# A minibinder interface on a bacterial CheY-like response regulator

Target sequence: MASILVIDDDEALRLLLREMLEADGHRVHEAANGREGLALYRAQPTDLVITDILMPEQDGMEVILELTREFLDARVIAMTGASGEQNFLSVAKLFGARHILEKPFGADQIRRLVNYTLAH

Starting binder: SPITKKSLRKTIWLLAIYMRENAPNYSEEDEERVERTLKEIKVVDSKDELERIAEEALEAAQQ

Predicted structure:
């Protein structure tokens, strides 16, 4: 049982993630962009943040950098699209993302990564 | 979401901020290079060139 903030401009993917995470007993908050996500986290810090790093305005990288600088205990999983984004993975890790989730992914992959990130 | 020139420019900009705030031996030479890079990305219109600039900025930030 944890609180999780999901940040992704893709409404269908956000709904899928919510369904998968809620099925595991987590409480889910949603944001459609990085600015909204930052505001939600600052108002009510969650146990985990899952954010897409490539949104129209590149808000995901900004989210990672700002959260990890401002909150020492912030736990962020960065989501990335298909191959060709390797430099972006390295930037997300440099900025403090705990783990990377590559799209496409399944429910078991999400469950294991979330549980691992919350425990470590 | 696919990689765009806009997202690459933003990433390079964020790396520059990261360097200024986190590099332990950030010199005046580093600042001059960052400023040149930030000016360059405003005029570069090639995705491949922006990717190369991002790679160089990332390597510098990891030092």
């Amino acid at each position: 049982m944890a609180s999780i903030l999901v940040i992704d401009d893709d409404e269908a993917l956000r709904l899928l993630l919510r369904e998968m995470l809620e099925a595991d007993g987590h409480r889910v908050h949603e944001a459609a962009n990085g600015r909204e996500g930052l505001a939600l986290y600052r108002a009510q810090p969650t146990d985990l943040v899952i954010t897409d790093i490539l949104m129209p305005e590149q808000d995901g990288m900004e989210v990672i950098l700002e959260l990890t600088r401002e909150f020492l205990d912030a736990r962020v999983i960065a989501m990335t699209g298909a191959s060709g984004e390797q430099n972006f993975l390295s930037v997300a890790k440099l900025f403090g993302a705990r783990h990377i989730l590559e799209k496409p992914f399944g429910a078991d992959q999400i469950r294991r990564l979330v549980n691992y990130t919350l425990a470590h | 979401s696919p990689i765009t020139k806009k997202s690459l420019r933003k990433t390079i900009w964020l790396l520059a901020i990261y360097m200024r705030e986190n590099a332990p031996n950030y010199s005046e030479e580093d600042e001059e290079r960052v400023e040149r890079t930030l000016k360059e990305i405003k005029v570069v219109d090639s995705k491949d060139e922006l990717e190369r600039i991002a790679e160089e900025a990332l390597e510098a930030a990891q030092q």

The site centres on a target helix bearing Asn87, Phe88, Ser90, Val91, Leu94 and Phe95. A neighbouring helix adds Met61, Leu65 and the charged Glu62 and Arg69, while loops supply Asp9 and Leu54. The 63-residue binder meets this surface with its N-terminal loop and helices 1 and 3.

All structures here are modelled, so every effect on binding is a prediction, not a measurement. Each mutant of the binder is made from and compared with the parent sequence, the best design up to that point.

## Facing the target's Phe88, Val91 and Leu94

The first mutation is threonine 11 to tyrosine, in helix 1, where the threonine rests against the target's Val91. The mutant is a far poorer predicted binder and is dropped. It has no reliable modelled placement on the target, perhaps because the ring cannot fit in the threonine's space.

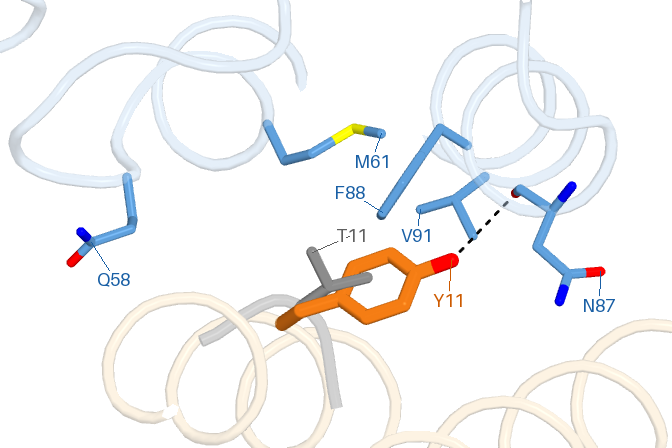
Threonine 11 (gray) to tyrosine (orange), with target residues in blue, including Met61, Phe88 and Val91. Here and below, any dashes link polar atoms that lie close in one sampled model; the description keeps to bonds found in a majority of the models.

In helix 3, leucine 58 to methionine replaces a side chain lying across the target's Ser90 and Val91. This gives a poorer predicted binder, and leucine stays. The mutant's position on the target is uncertain; flexible methionine may hold this patch less firmly than branched leucine.

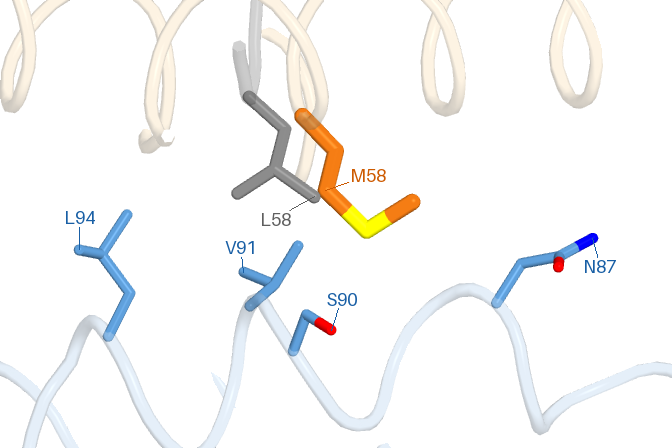
Leucine 58 to methionine, beside target Asn87, Ser90, Val91 and Leu94.

Leucine 8 to isoleucine alters a helix 1 residue that touches the target's Phe88. The result is a better predicted binder and becomes the parent sequence. Ile8 still meets Phe88, while the binder's Glu55 loses its hydrogen bond to target Asn87. The shifted branch may suit the ring better, but the contacts alone do not explain the gain.

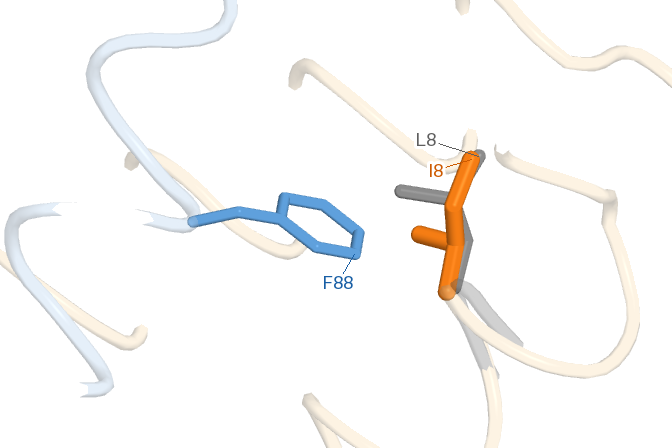
Leucine 8 to isoleucine, beside target Phe88.

Near the end of helix 3, alanine 61 to phenylalanine enlarges a residue that only grazes the target's Leu94. A far poorer predicted binder results, so alanine stays. The ring finds no lasting partner. Binder Thr11 and Tyr18 gain contact with target Met61 and Leu65 respectively, while binder Leu15 leaves target Val91, suggesting that the bulk shifts how helix 1 sits.

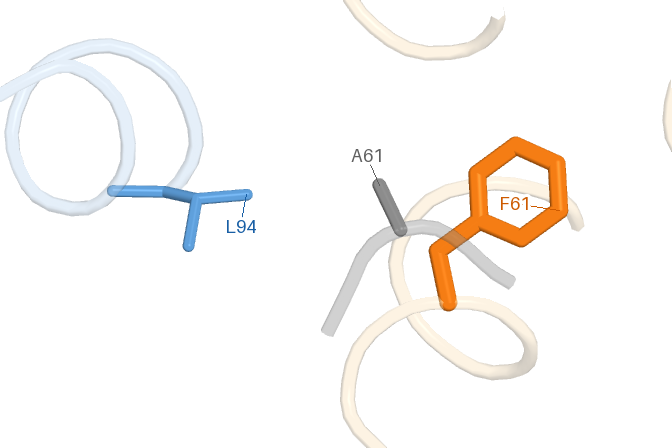
Alanine 61 to phenylalanine, beside target Leu94.

The next mutant combines isoleucine 8 to tyrosine, leucine 15 to phenylalanine and alanine 61 to valine. In the parent, Ile8 touches target Phe88, Leu15 in helix 1 covers target Val91 and Phe95, and Ala61 grazes target Leu94. It is a far poorer predicted binder and is discarded. Tyr8 keeps Phe88, Phe15 moves onto Leu94, and Val61 makes no stable contact. Binder Tyr18 gains target Leu65, and binder Lys6 loses its salt bridge to target Glu57. Crowding is plausible, though no single mutation can be blamed.

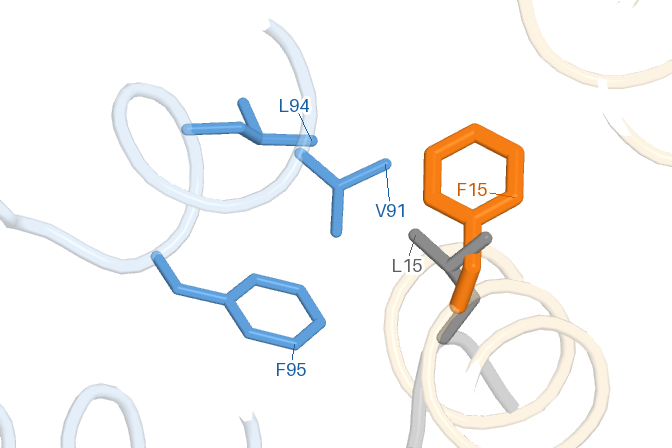
Leucine 15 to phenylalanine, beside target Val91, Leu94 and Phe95.

Isoleucine 8 to lysine again changes the residue against target Phe88. This mutant is a far poorer predicted binder, and Ile8 remains. No dependable bound arrangement emerges, probably because burying a charge in this nonpolar contact is costly.

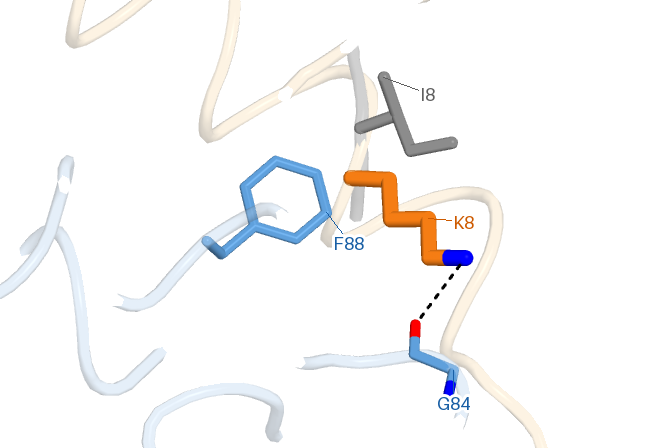
Isoleucine 8 to lysine, beside target Gly84 and Phe88.

## The N-terminus and the middle of helix 3

Serine 1 to arginine replaces a loop residue that lies against target Leu54 and hydrogen bonds to its backbone and to target Asp9. Predicted binding is about the same, so serine stays. Arg1 keeps the backbone bond and forms a salt bridge with Asp9, which may be worth little more than a hydrogen bond where water competes.

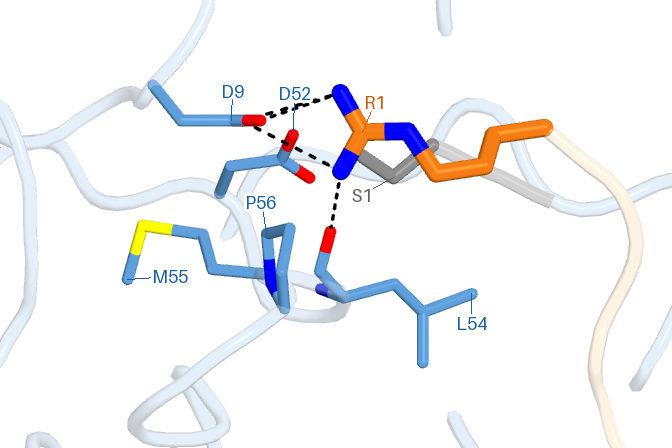
Serine 1 to arginine, beside target Asp9, Asp52 and Leu54.

Alanine 54 to leucine changes a helix 3 position with no regular target contact. The mutant is a better predicted binder and takes over as the parent sequence. The binder's new Leu54 reaches target Asn87 and Phe88, and its Ser7 also settles against Phe88. The added burial appears to outweigh the loss of binder Ser1's hydrogen bond to target Asp9, binder Ile3's contact with target Leu54 and binder Lys6's salt bridge to target Glu57.

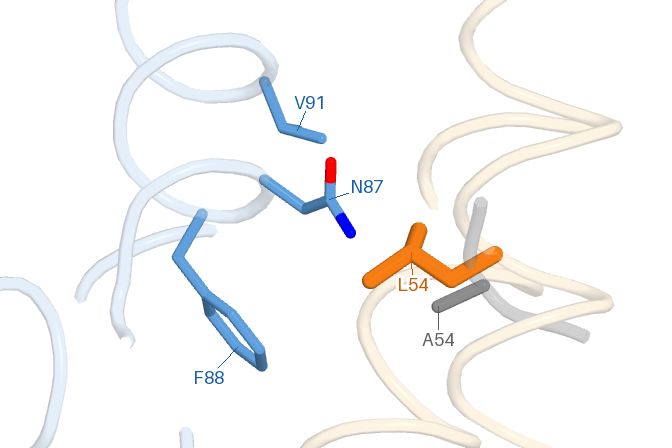
Alanine 54 to leucine, beside target Asn87, Phe88 and Val91.

## Helix 1 and the loop before it

Tyrosine 18 to methionine replaces a ring that spans the target's Leu65, Leu94 and Phe95. This makes a poorer predicted binder and is not kept. Met18 retains Leu94 and Phe95 but misses Leu65, and binder Ser7 leaves target Phe88. A narrow chain probably covers the patch less well than a ring.

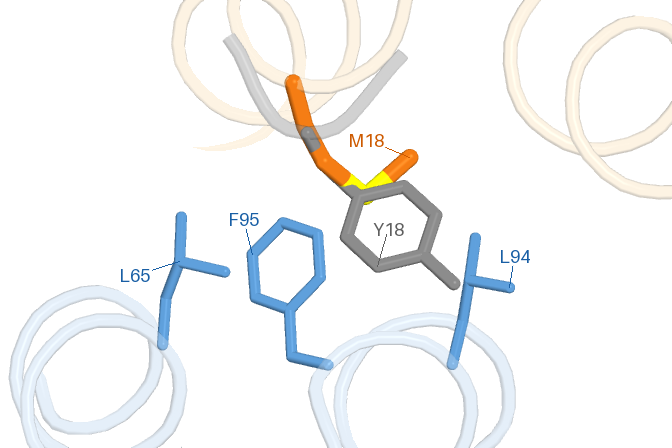
Tyrosine 18 to methionine, beside target Leu65, Leu94 and Phe95.

Serine 7 to lysine, leucine 14 to tyrosine and alanine 61 to phenylalanine come together. Beforehand, Ser7 touches target Phe88, Leu14 sits among target Met61, Glu62 and Phe95, and Ala61 brushes target Leu94. The combination is a far poorer predicted binder and is dropped. Lys7 turns to target Leu54 and bonds to its backbone, Tyr14 trades target Met61 for Asp59 and hydrogen bonds to Glu62, and Phe61 has no steady partner. Binder Ile3 gains target Leu54 and binder Tyr18 bonds to the backbone of target Leu94, but binder Leu15 loses target Phe95. The new polar bonds may not repay the disturbed packing. Phe61 was harmful alone in an earlier parent, so the role of the other mutations is unclear.

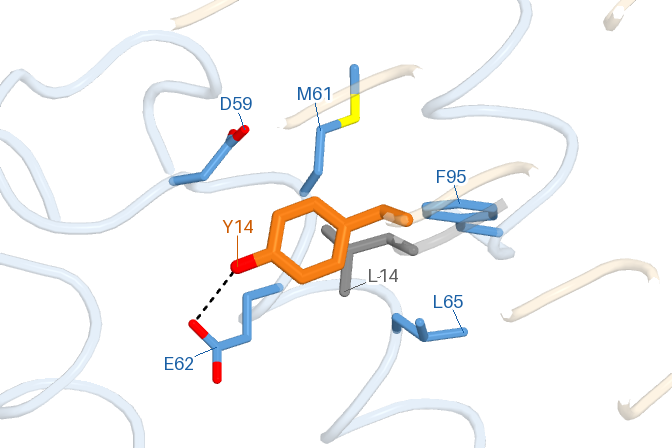
Leucine 14 to tyrosine, beside target Asp59, Met61, Glu62 and Phe95.

Serine 1 to lysine returns to the terminus, where serine touches target Leu54 and bonds to its backbone. As a predicted binder the mutant is level with the parent, which stands. Lys1 keeps the backbone bond and forms salt bridges with target Asp8, Asp9 and Asp52, but repulsion from the target's nearby Lys103 may offset them.

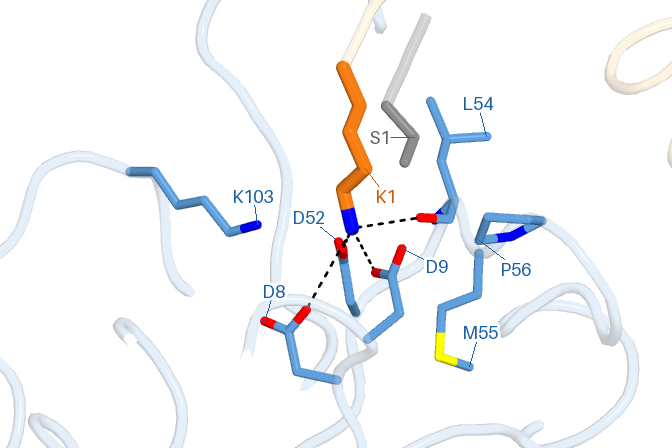
Serine 1 to lysine, beside target Asp8, Asp9, Asp52 and Lys103.

Tyrosine 18 to phenylalanine removes the hydroxyl from the ring on target Leu65, Leu94 and Phe95. Predicted binding hardly changes, and tyrosine stays. Phe18 holds the same partners, although binder Ser7 leaves target Phe88. Taken with the methionine mutant, this suggests that the ring matters more than the hydroxyl.

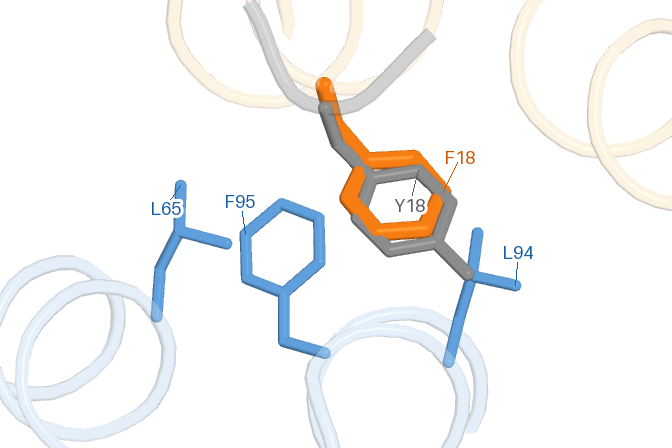
Tyrosine 18 to phenylalanine, beside target Leu65, Leu94 and Phe95.

## Around the target's Asn87 and Arg69

Glutamate 51 to glutamine neutralises a helix 3 residue that just reaches target Asn87. The mutant is a comparable predicted binder and is not adopted. Gln51 makes the same glancing contact, so the charge seems unimportant.

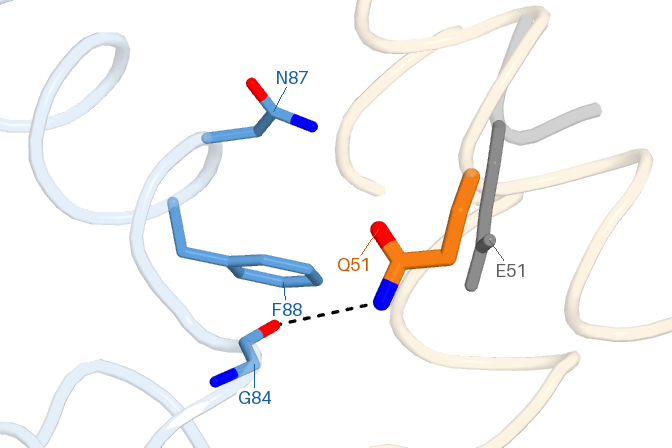
Glutamate 51 to glutamine, beside target Gly84, Asn87 and Phe88.

Glutamate 51 to alanine shortens that same side chain at the edge of target Asn87. It is neither a better nor a poorer predicted binder, and glutamate remains. Ala51 still skims Asn87. Binder Ser1 and Ile3 regain target Asp9 and Leu54 respectively, while binder Ser7 loses target Phe88, shifts that may roughly cancel.

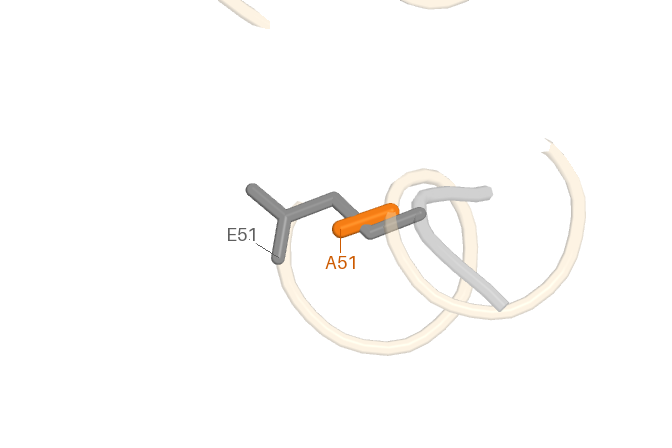
Glutamate 51 to alanine, with no target residue near enough to show.

In helix 1, isoleucine 17 to glutamate puts a charge at a position with no consistent target partner. Predicted binding stays about level, and the parent is retained. Glu17 also finds no partner, and new packing between binder Glu21 and target Arg69 apparently adds little.

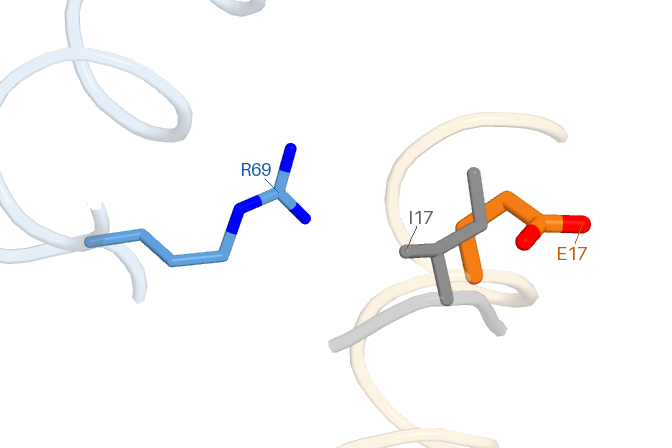
Isoleucine 17 to glutamate, with target Arg69.

## Helix 3 and the adjoining helix 2

Lysine 47 to leucine alters a helix 3 residue that has no sustained contact with the target. The result is a similar predicted binder and is not carried forward. Leu47 does not engage the target either, which probably explains the indifference.

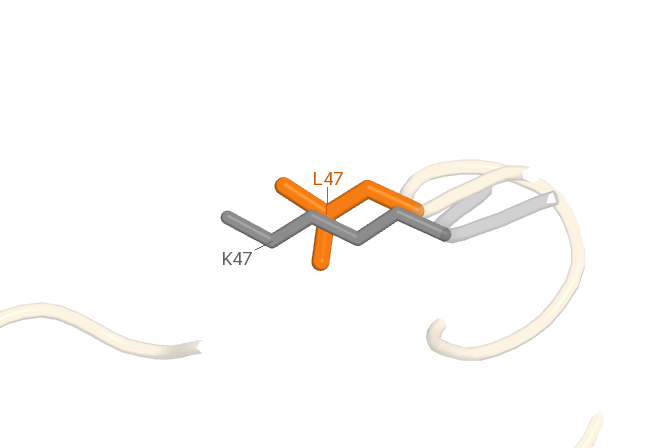
Lysine 47 to leucine, with no target residue close by.

Another mutant joins aspartate 30 to asparagine and glutamate 31 to methionine, both in helix 2, with lysine 47 to isoleucine. None of the original residues steadily touches the target. It is a better predicted binder, and all three mutations enter the parent sequence. The new residues also stay off the target, though binder Glu55 regains its hydrogen bond to target Asn87. An indirect effect on the fold or its charge is possible, but the contacts give no clear cause and no one mutation can be credited.

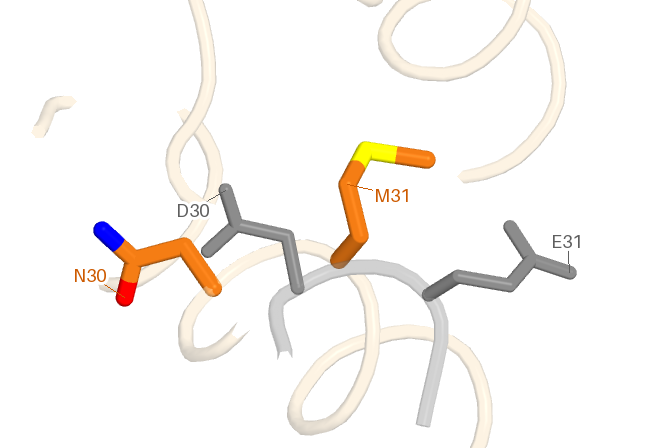
Aspartate 30 to asparagine and glutamate 31 to methionine, with the old binder overlaid on the new pose and no target residue nearby.

Proline 2 to leucine is combined with glutamate 55 to glutamine and leucine 58 to glycine. In the parent, Pro2 in the loop brushes target Leu54, Glu55 bonds to target Asn87, and Leu58 covers target Asn87, Ser90 and Val91. This yields a far poorer predicted binder, which is set aside. It cannot be placed on the target with confidence. Glycine removes a packing side chain and tends to loosen helices, making it a plausible cause, though its effect is not isolated.

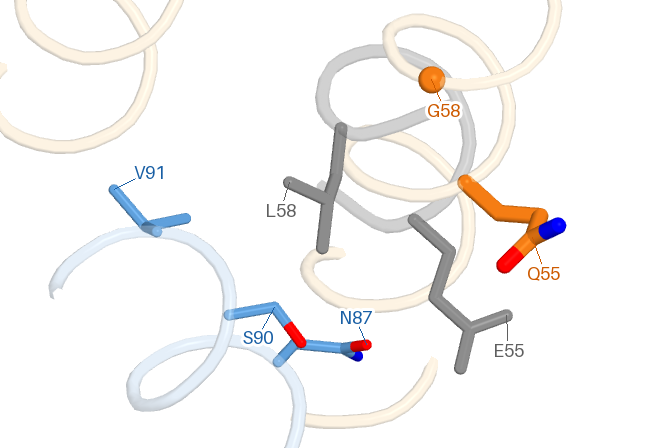
Leucine 58 to glycine and glutamate 55 to glutamine, overlaid on the parent's pose beside target Asn87, Ser90 and Val91.

Valine 43 to isoleucine enlarges a helix 2 residue without a lasting target contact. The mutant is an essentially equal predicted binder, so valine stays. Ile43 likewise has no target partner, and the extra carbon seems to be tolerated.

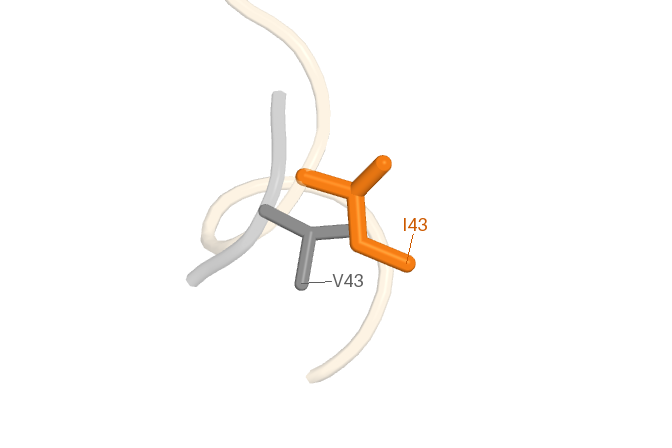
Valine 43 to isoleucine, with no target residue in range.

## The whole interface

The best design overall: SPITKKSIRKTIWLLAIYMRENAPNYSEENMERVERTLKEIKVVDSIDELERILEEALEAAQQ

It carries Ile8, Asn30, Met31, Ile47 and Leu54 and is a far better predicted binder than the starting sequence, with a confidently modelled interface.

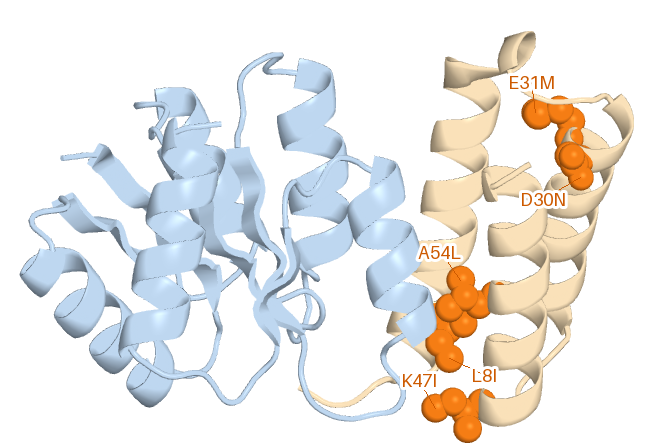
The final complex, with the target pale blue, the binder pale orange and side chains that differ from the start as orange spheres.

The predictions favor a closely fitted hydrophobic face. Branched aliphatic side chains suit the target's Phe88, which is met by binder Ile3, Ile8 and Leu54, while binder Leu58 and the compact Thr11 cover target Val91. Binder Leu14 and Leu15 meet target Phe95, and position 18 does best with an aromatic ring, tyrosine or phenylalanine, over target Leu94 and Phe95.

Polar contacts frame this core in the model. Binder Lys10 and Glu21 form salt bridges with target Glu62 and Arg69, and binder Ser1 and Glu55 hydrogen bond to target Asp9 and Asn87. Extra salt bridges from binder position 1 bring no predicted gain, nor do the single mutations at 17, 43, 47 and 51, although Asn30, Met31 and Ile47 are favored as a set.

The predictions argue against a large ring at binder position 11 or 61, lysine at 8, and methionine at 18 or 58. Aromatics at 8, 14 and 15 and glycine at 58 also look risky, though they appear only in combined mutants.